The target, a carrier domain-containing protein from Pseudomonadota, was represented by this sequence: MSRPTFMTREWLNERVQSLVEEGELDPEESLVLYGLDSLSIMRFTAELKAQGVDVGFDELARRPTLSAWWALLSGSQAA

The starting binder was an antibody Fv: VH: QVQLVQSGAEVKKPGASVKVSCKAFGYTFTSYTMHWVRQAPGQGLEWVGWIKADSGYTNYAQKFQGRVTMTRDTSISTAYMELSRLRSDDTAVYYCARRDGRKKMTWIWGQGTMVTVSS VL: DIQMTQSPSSVSASVGDRVTIACRASESEYSVFNWYQQRPGKAPQLLIYAASKLASGVPSRFSGSGSGTDFTLTINSLQPEDFATYYCQQENFDPSTFGGGTKLEIK

Folding the sequences together gives this model.
């Protein structure tokens, strides 16, 4: 399953910014520190699934960083 | 510039309810989660819960589930925490807090509201 | 909710001593672990975040370590201003949880 072309790293940055508190995001810091909540993750997984990207709640929640989420979307696996 | 101003001290009897307010100044109220933390005299810190100011979505610590209600009024940039069926061990200073926009690991605290529950 | 067990509940030490405070979480998934200092009559202040990262403006004599469910705060060369109560904290998607605190008394 491949991701849509519009789902670039820039798209992800903007989308994540809309899920969390305002302020500049450090790609390596936990998004919990920016106010990420489980409802936002569930909604984001539903959005991804609607676009054919099958990334689950647990995959996103385990490493809730911008960099880790990009690795999941781009097909690169974080250890 | 960012400031959280809480309502004044309250004295309540067991079984009553209390509603503490927290008015936000100097920032976009709906862009942040408001947290509530309490500290009983001589005791440790205890997270009560949080509310998303934009949606009103709440999440409460298990200990307070069923007794606490958090709300907000976005027209006056004010968050509220209501605790019901008060008992003496609810005596504490109650703080609202949000994360600092510049350093997300730090907090901006309200001044605290002392709630005393006694007969 | 995650349970945070902090030890010891109090410690007495002399200026210049090395003090170690321990914290254990009941589970660790999805969690960020922090340490706070609270001086009498003041709000808690962040010392260590993400287990080991020093918060801005915090003296380098403070350090944090640990992973999984076991975490440690270390104060090297204790100073008189370090008289305070110290709390560990976990954050995840639920309301956060604090440890019971460690009161540090300097003699």
């Amino acid at each position: 399953m491949s991701r849509p072309t519009f789902m670039t790293r820039e798209w992800l940055n903007e989308r994540v910014q809309s899920l969390v508190e305002e302020g500049e995001l450090d790609p390596e810091e936990s998004l919990v520190l920016y106010g990420l909540d489980s409802l936002s993750i569930m909604r984001f997984t539903a959005e991804l699934k609607a676009q054919g990207v099958d990334v689950g709640f647990d995959e996103l929640a385990r490493r809730p960083t911008l960099s880790a989420w990009w690795a999941l979307l781009s097909g690169s696996q974080a250890a | 510039q960012v400031q959280l101003v809480q309502s004044g001290a309250e004295v309540k009897k067991p079984g009553a309810s209390v509603k503490v307010s927290c008015k936000a100044f100097g920032y976009t109220f709906t862009s942040y989660t408001m947290h509530w933390v309490r500290q009983a005299p001589g005791q440790g810190l205890e997270w009560v819960g949080w509310i998303k100011a934009d949606s009103g979505y709440t999440n409460y610590a298990q200990k307070f589930q069923g007794r606490v209600t958090m709300t907000r009024d976005t027209s006056i940039s004010t968050a509220y925490m209501e605790l019901s069926r008060l008992r003496s061990d609810d005596t504490a200073v109650y703080y609202c807090a949000r994360r600092d926009g510049r350093k997300k690991m730090t907090w901006i605290w309200g001044q605290g509201t002392m709630v005393t529950v006694s007969s | 909710d995650i349970q945070m067990t902090q030890s010891p509940s109090s410690v007495s030490a002399s200026v210049g001593d090395r003090v170690t405070i321990a914290c254990r979480a009941s589970e660790s998934e999805y969690s960020v672990f922090n340490w706070y200092q609270q001086r009498p009559g003041k709000a808690p202040q962040l010392l260590i975040y993400a287990a080991s990262k020093l918060a801005s403006g915090v003296p380098s004599r403070f350090s944090g370590s640990g992973s999984g469910t076991d975490f440690t705060l270390t104060i090297n060369s204790l100073q008189p201003e370090d008289f305070a109560t110290y709390y560990c904290q976990q954050e995840n998607f639920d309301p956060s949880t604090f440890g019971g605190g460690t009161k540090l008394e300097i003699k």

The site combined a hydrophobic patch around target V32, L33 and Y34 with acidic loop residues, notably E21, E22, E29 and D37, and extended to a helix carrying D58, A61 and R62. Binder residues are marked HC (heavy chain) or LC (light chain), and unmarked residues belong to the target. Numbering is sequential along each chain rather than by an antibody scheme. All structures and outcomes were computed predictions, not measurements.

## Step 1

The first variant carried K to R at HC position 104 and E to D at LC position 29, and its predicted affinity increased over the start. HC K104 had only grazed Y34, whereas arginine formed a salt bridge with E21, hydrogen-bonded to the E22 backbone and lay against L33 and Y34. Its broad, charged tip plausibly suited this mixed surface, although the LC edit, without a lasting contact before or after, was not tested separately. Both edits were kept.

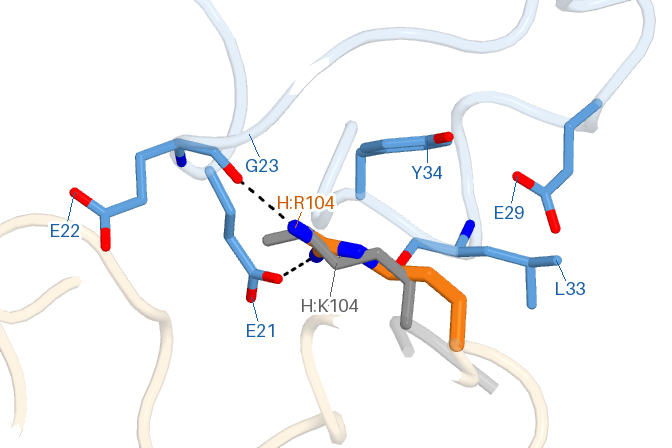
K to R at HC position 104 near target E21, E22, L33 and Y34, with the old side chain gray, the new one orange and the target blue. The close-ups each come from a single predicted structure, whose polar contacts are dashed; the text follows the consensus of the predictions, so the two can differ.

## Step 2

With Y to K at LC position 30 and N to M at LC position 92, predicted affinity fell sharply, and both edits were dropped. Lysine stayed against A61 and R62 but lost the tyrosine's hydrogen bond to D58. Positive charge beside R62 may have been unfavorable, or the cost may have come from LC position 92, which still only brushed V32.

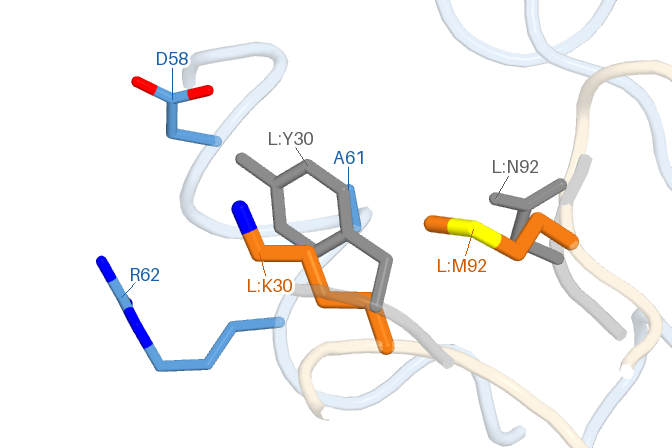
Y to K at LC position 30 and N to M at LC position 92, with target D58, A61 and R62.

## Step 3

The prediction for R to K at HC position 104 and E to Q at LC position 91 was a steep decline from the best design so far. Lysine bridged to E29 instead of E21, and HC positions 31, 32 and 104 lost contacts with E22. LC Q91 gained a hydrogen bond to the V32 backbone, which apparently did not compensate. Neither edit was retained.

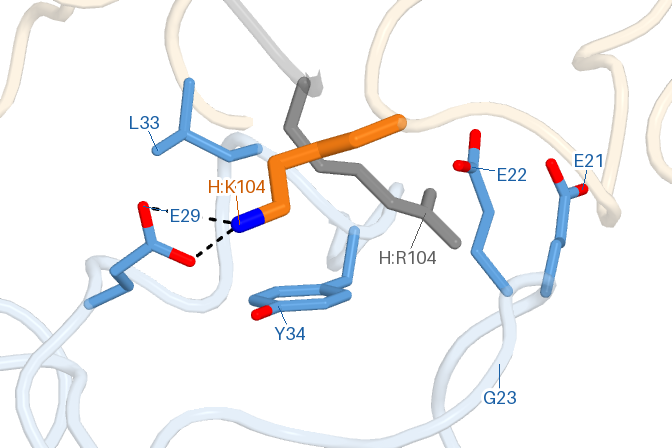
R to K at HC position 104, with target E21, E22, E29 and Y34.

## Step 4

Checked in silico, Y to R at HC position 32 with E to F at LC position 91 looked like a major downgrade and was discarded. Arginine kept the tyrosine's contact with E21 but not E22, while LC F91 settled against V32. The binder shifted, and HC S31 and HC K52 lost hydrogen bonds, suggesting that one or both new side chains fitted the original arrangement poorly.

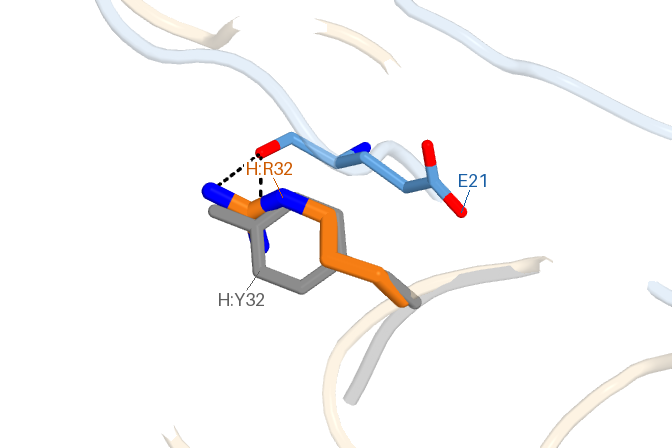
Y to R at HC position 32 near target E21, with the old binder laid onto the new pose.

## Step 5

For T to Y at HC position 28 and R to D at HC position 99, the computed verdict was strongly destabilizing for binding, and both were rejected. HC T28 had skimmed E22, and HC R99 had rested on L33. The variant could not be placed reliably, leaving its contacts unknown, though reversing a positive charge near an acidic surface was a plausible cause.

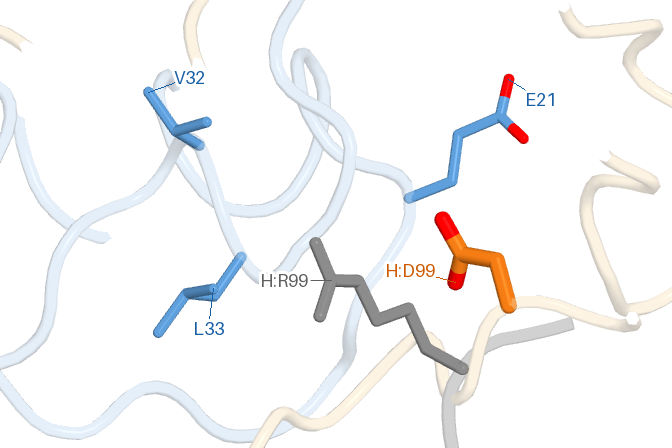
R to D at HC position 99, with target E21, V32 and L33.

## Step 6

A variant with R to K at HC position 104 and M to F at HC position 105 had higher predicted affinity than the best design so far. Methionine had packed against L33, whereas phenylalanine covered E29, L33 and Y34. Lysine traded the arginine's contacts for a salt bridge with D26, and LC K53 gained packing against E29. The broad aromatic face seemed the likelier contributor, but the edits were not separated. Both were carried forward.

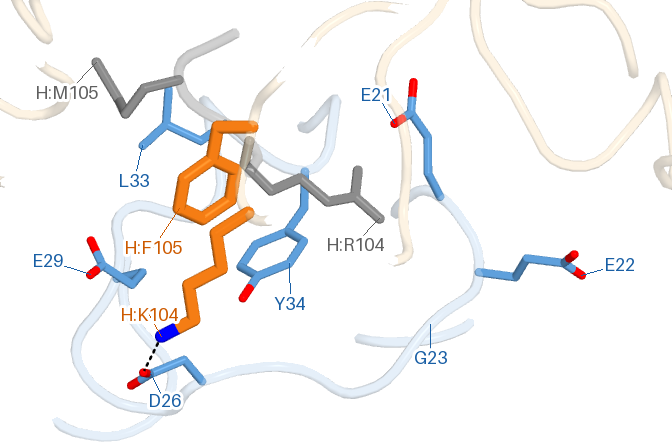
R to K at HC position 104 and M to F at HC position 105, with target D26, E29, L33 and Y34.

## Step 7

With F to L at HC position 105 and E to Q at LC position 91, modelled affinity dropped steeply. Leucine held L33 but lost E29 and Y34, and HC K104 lost its salt bridge, while LC Q91 again bonded to the V32 backbone. Hydrophobicity without the ring's reach may have been insufficient. The pair was set aside.

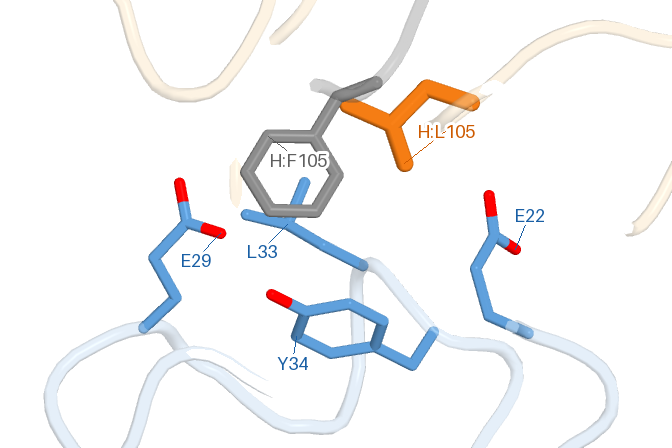
F to L at HC position 105, with target E29, L33 and Y34.

## Step 8

The affinity predicted for S to N at HC position 31 and D to V at HC position 100 marked a large decline, so neither was kept. Serine had hydrogen-bonded to E22, whereas the longer asparagine merely grazed E21. Valine added only a glancing contact with E22, and HC K52 lost its bond to G35. A small side chain may have fitted best beside E22.

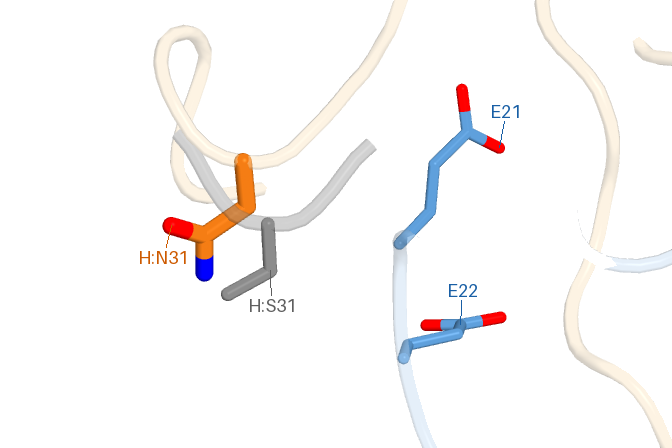
S to N at HC position 31, with target E21 and E22.

## Step 9

In the model, S to Y at HC position 31 with K to N at LC position 53 looked like a severe downgrade. Tyrosine gave up the serine's hold on E22, asparagine lost the lysine's salt bridge with E29, and HC Y32 and HC K52 also lost contacts. This again suggested limited room at HC position 31, although either edit could have contributed. Both were discarded.

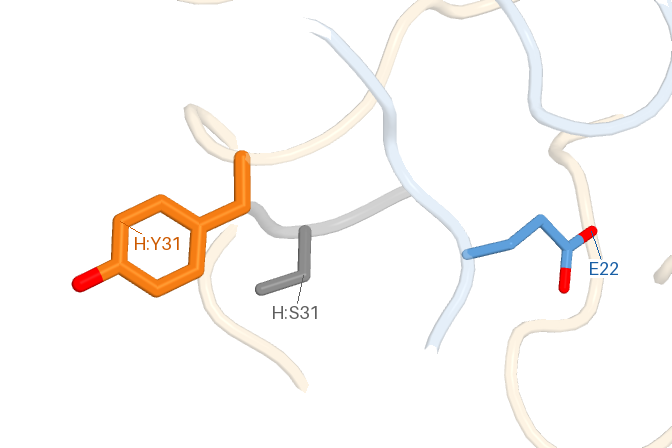
S to Y at HC position 31, with target E22.

## Step 10

Changing K to N at HC position 104 and F to I at HC position 105 was predicted to destabilize binding greatly, and the pair was rejected. Asparagine lost the bridge to D26, and isoleucine kept only L33 of the ring's partners. The resemblance to leucine in step 7 supported the inference that aliphatic side chains covered this patch poorly.

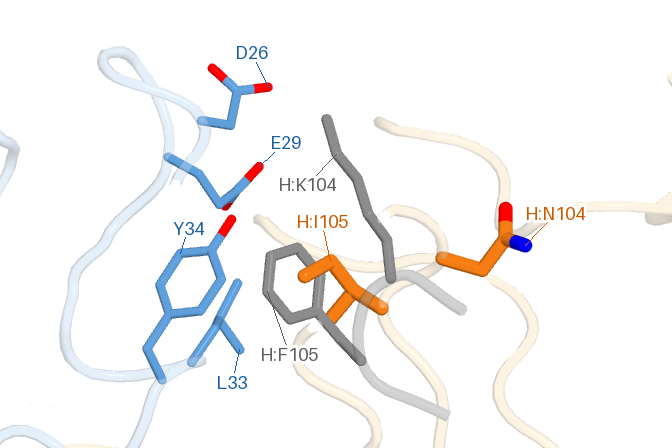
K to N at HC position 104 and F to I at HC position 105, with target D26, E29, L33 and Y34.

## Step 11

The variant with D to S at HC position 54 and P to S at LC position 95 gained predicted affinity and became the best design so far. Neither position held the target before or after, so direct contacts did not explain the gain. Elsewhere, HC S31 and HC T33 added hydrogen bonds to E22 and E21 respectively, HC R99 regained packing on L33, and the D26 salt bridge disappeared. Less negative charge or a more flexible loop may have improved the fit.

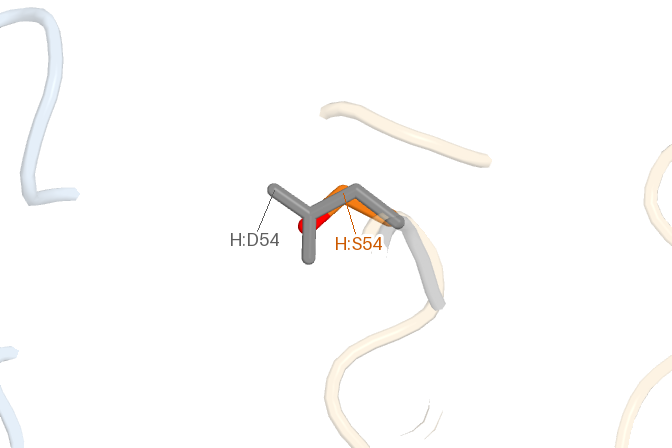
D to S at HC position 54, with no target residue close enough to be drawn.

## Step 12

With R to T at HC position 99 and D to S at LC position 94, expected affinity fell. Threonine lost the arginine's packing and backbone hydrogen bond at L33, and serine lost the aspartate's hydrogen bonds to S38. Both replacements were probably too short to preserve those interactions, and neither was kept.

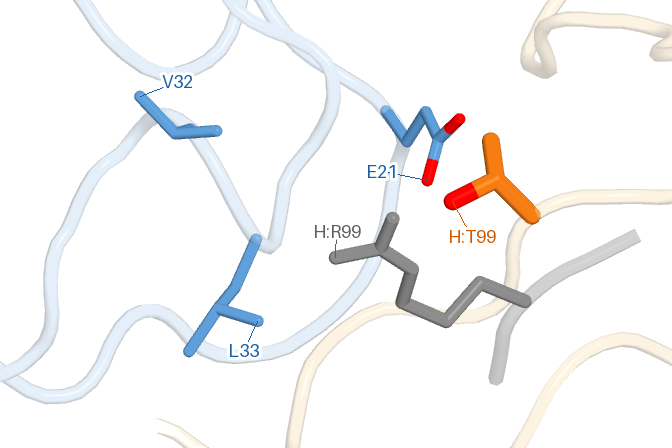
R to T at HC position 99, with target E21, V32 and L33.

## Step 13

The prediction for Y to H at LC position 30 and K to S at LC position 53 showed no real departure from the best design so far, which stayed in place. Histidine bonded to the A61 backbone instead of D58, and serine gave up the E29 salt bridge. Those lost interactions therefore appeared dispensable, or were offset by the new bond.

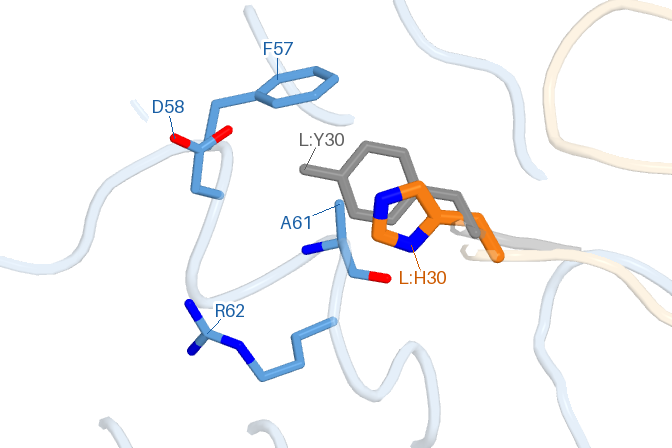
Y to H at LC position 30, with target D58, A61 and R62.

## Step 14

Assessed computationally, T to V at HC position 28 with Y to R at HC position 57 made little difference and was not adopted. Valine, like threonine, only skimmed E22. Arginine preserved the contact with L39 and replaced packing on D37 with a salt bridge, perhaps an even trade given the cost of stripping water from charged groups.

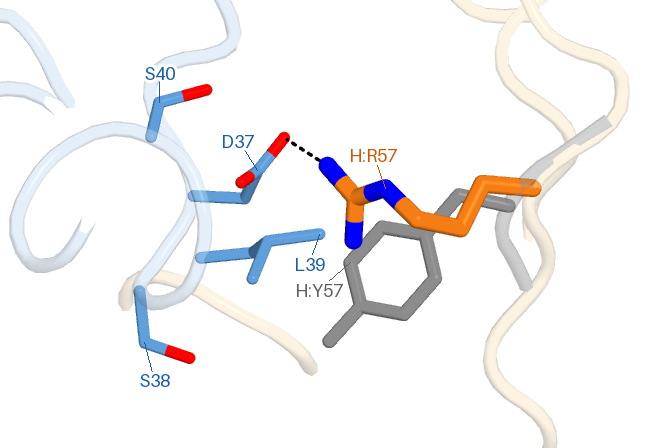
Y to R at HC position 57, with target D37 and L39.

## Step 15

The modelled verdict on Y to F at HC position 57 and R to N at HC position 99 was destabilizing for binding. Phenylalanine kept L39 but lost D37. Asparagine still bonded to the L33 backbone but no longer packed against that residue, suggesting that arginine's length or charge mattered beyond its hydrogen bond. Both edits were dropped.

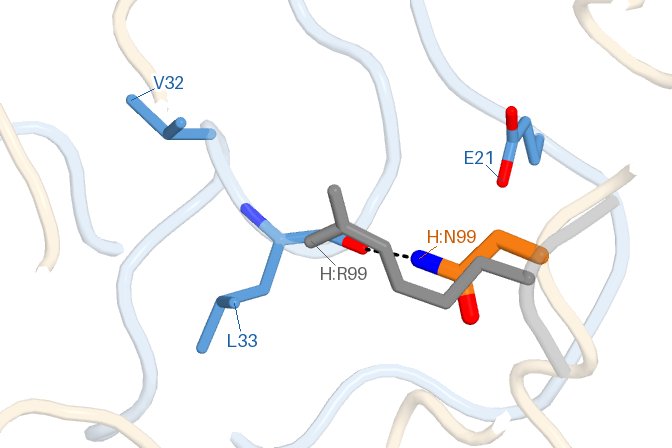
R to N at HC position 99, with target E21, V32 and L33.

## Step 16

In the variant with K to T at HC position 52 and Y to N at LC position 49, predicted affinity decreased greatly, and neither edit survived. Lysine had bridged to D37 and bonded to the G35 backbone, whereas threonine offered only a hydrogen bond to D37. Bonds to E21, E22 and S38 were also lost. The missing charge was a likely cause, although the framework residue LC Y49, only marginally in contact, may have supported the interface.

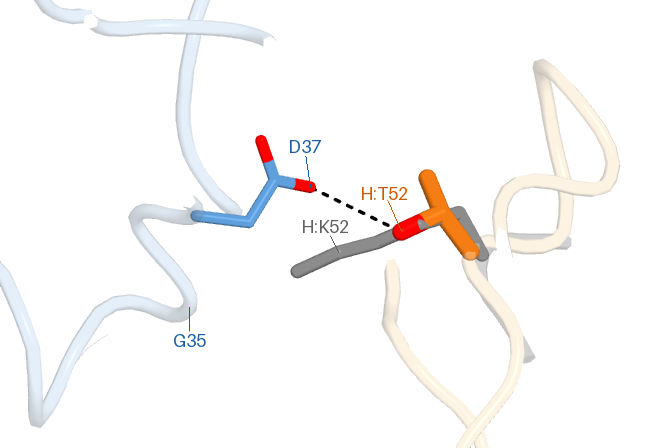
K to T at HC position 52, with target G35 and D37.

## Step 17

With Y to N at LC position 30 and F to G at LC position 93, computed affinity stayed about where it was. Asparagine retained only R62, and glycine surrendered extensive packing on residues including V32, L36, I41 and P64. LC D94 gained packing on S38, but the contacts did not explain why so much loss cost so little. The edits were not carried forward.

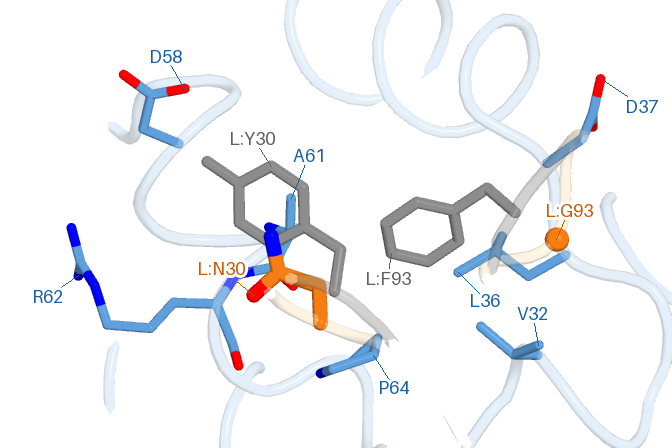
Y to N at LC position 30 and F to G at LC position 93, with target V32, L36, R62 and P64.

## Step 18

For F to Y at HC position 105 and N to W at LC position 92, the prediction was a large decline, and both were rejected. Tyrosine kept the ring's contacts and added a hydrogen bond to Y34, while tryptophan, like asparagine, scarcely met V32. HC S31 lost its backbone bond to E22, and LC E91 its packing on V32. The edited residues' contacts did not explain the decline, which may have reflected tryptophan's bulk or a poorly accommodated hydroxyl.

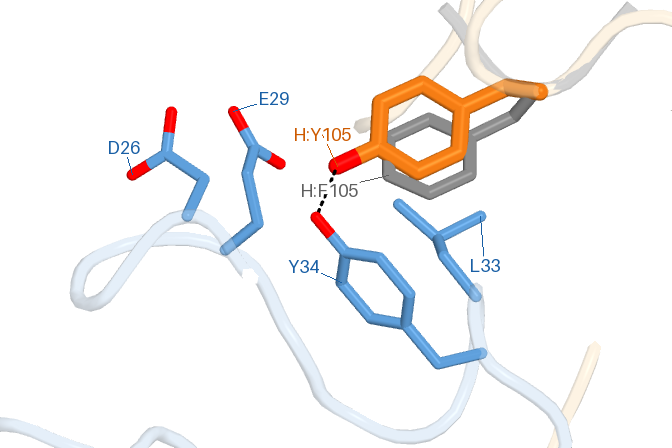
F to Y at HC position 105, with target E29, L33 and Y34.

## The resulting design

The best design overall came from step 11: VH: QVQLVQSGAEVKKPGASVKVSCKAFGYTFTSYTMHWVRQAPGQGLEWVGWIKASSGYTNYAQKFQGRVTMTRDTSISTAYMELSRLRSDDTAVYYCARRDGRKKFTWIWGQGTMVTVSS VL: DIQMTQSPSSVSASVGDRVTIACRASESDYSVFNWYQQRPGKAPQLLIYAASKLASGVPSRFSGSGSGTDFTLTINSLQPEDFATYYCQQENFDSSTFGGGTKLEIK

Its predicted binding was far better than that of the start, and its interface was modelled with confidence. It carried D to S at HC position 54, M to F at HC position 105, E to D at LC position 29 and P to S at LC position 95. HC position 104 had returned to lysine.

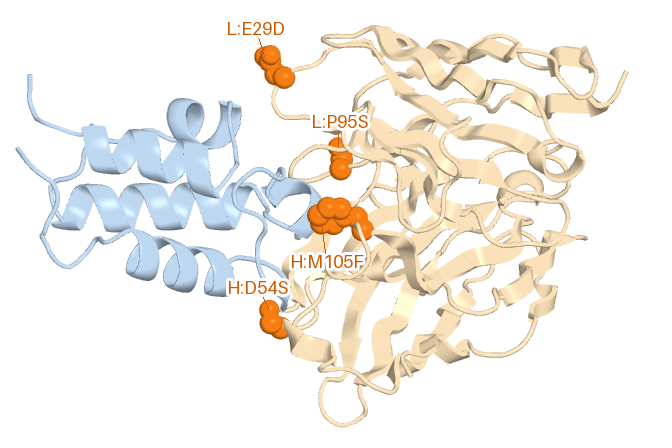
The whole final complex, with the target pale blue, the binder pale orange and side chains that differ from the start as orange spheres.

Because edits came in pairs, the preferences at individual positions remained inferences. On the hydrophobic patch, the predictions favored phenylalanine at HC position 105, spanning E29, L33 and Y34, and a long, positive arginine at HC position 99 against L33. At E21 and E22 they favored small, hydrogen-bonding HC S31 alongside aromatic HC Y32 and polar HC T33. Around D37 they favored positive HC K52, accompanied by HC W50 and either tyrosine or arginine at HC position 57, with LC D94 bonding to S38.

The light chain contacts at positions 30, 53 and 93 appeared more forgiving, although the variant with lysine at LC position 30 fared badly. The predictions argued against aliphatic residues at HC position 105, larger residues at HC position 31, and shorter residues lacking positive charge at HC positions 52 and 99. They also favored leaving LC E91 and LC N92 alone: despite their modest contacts, every variant that altered either was predicted to bind far more weakly.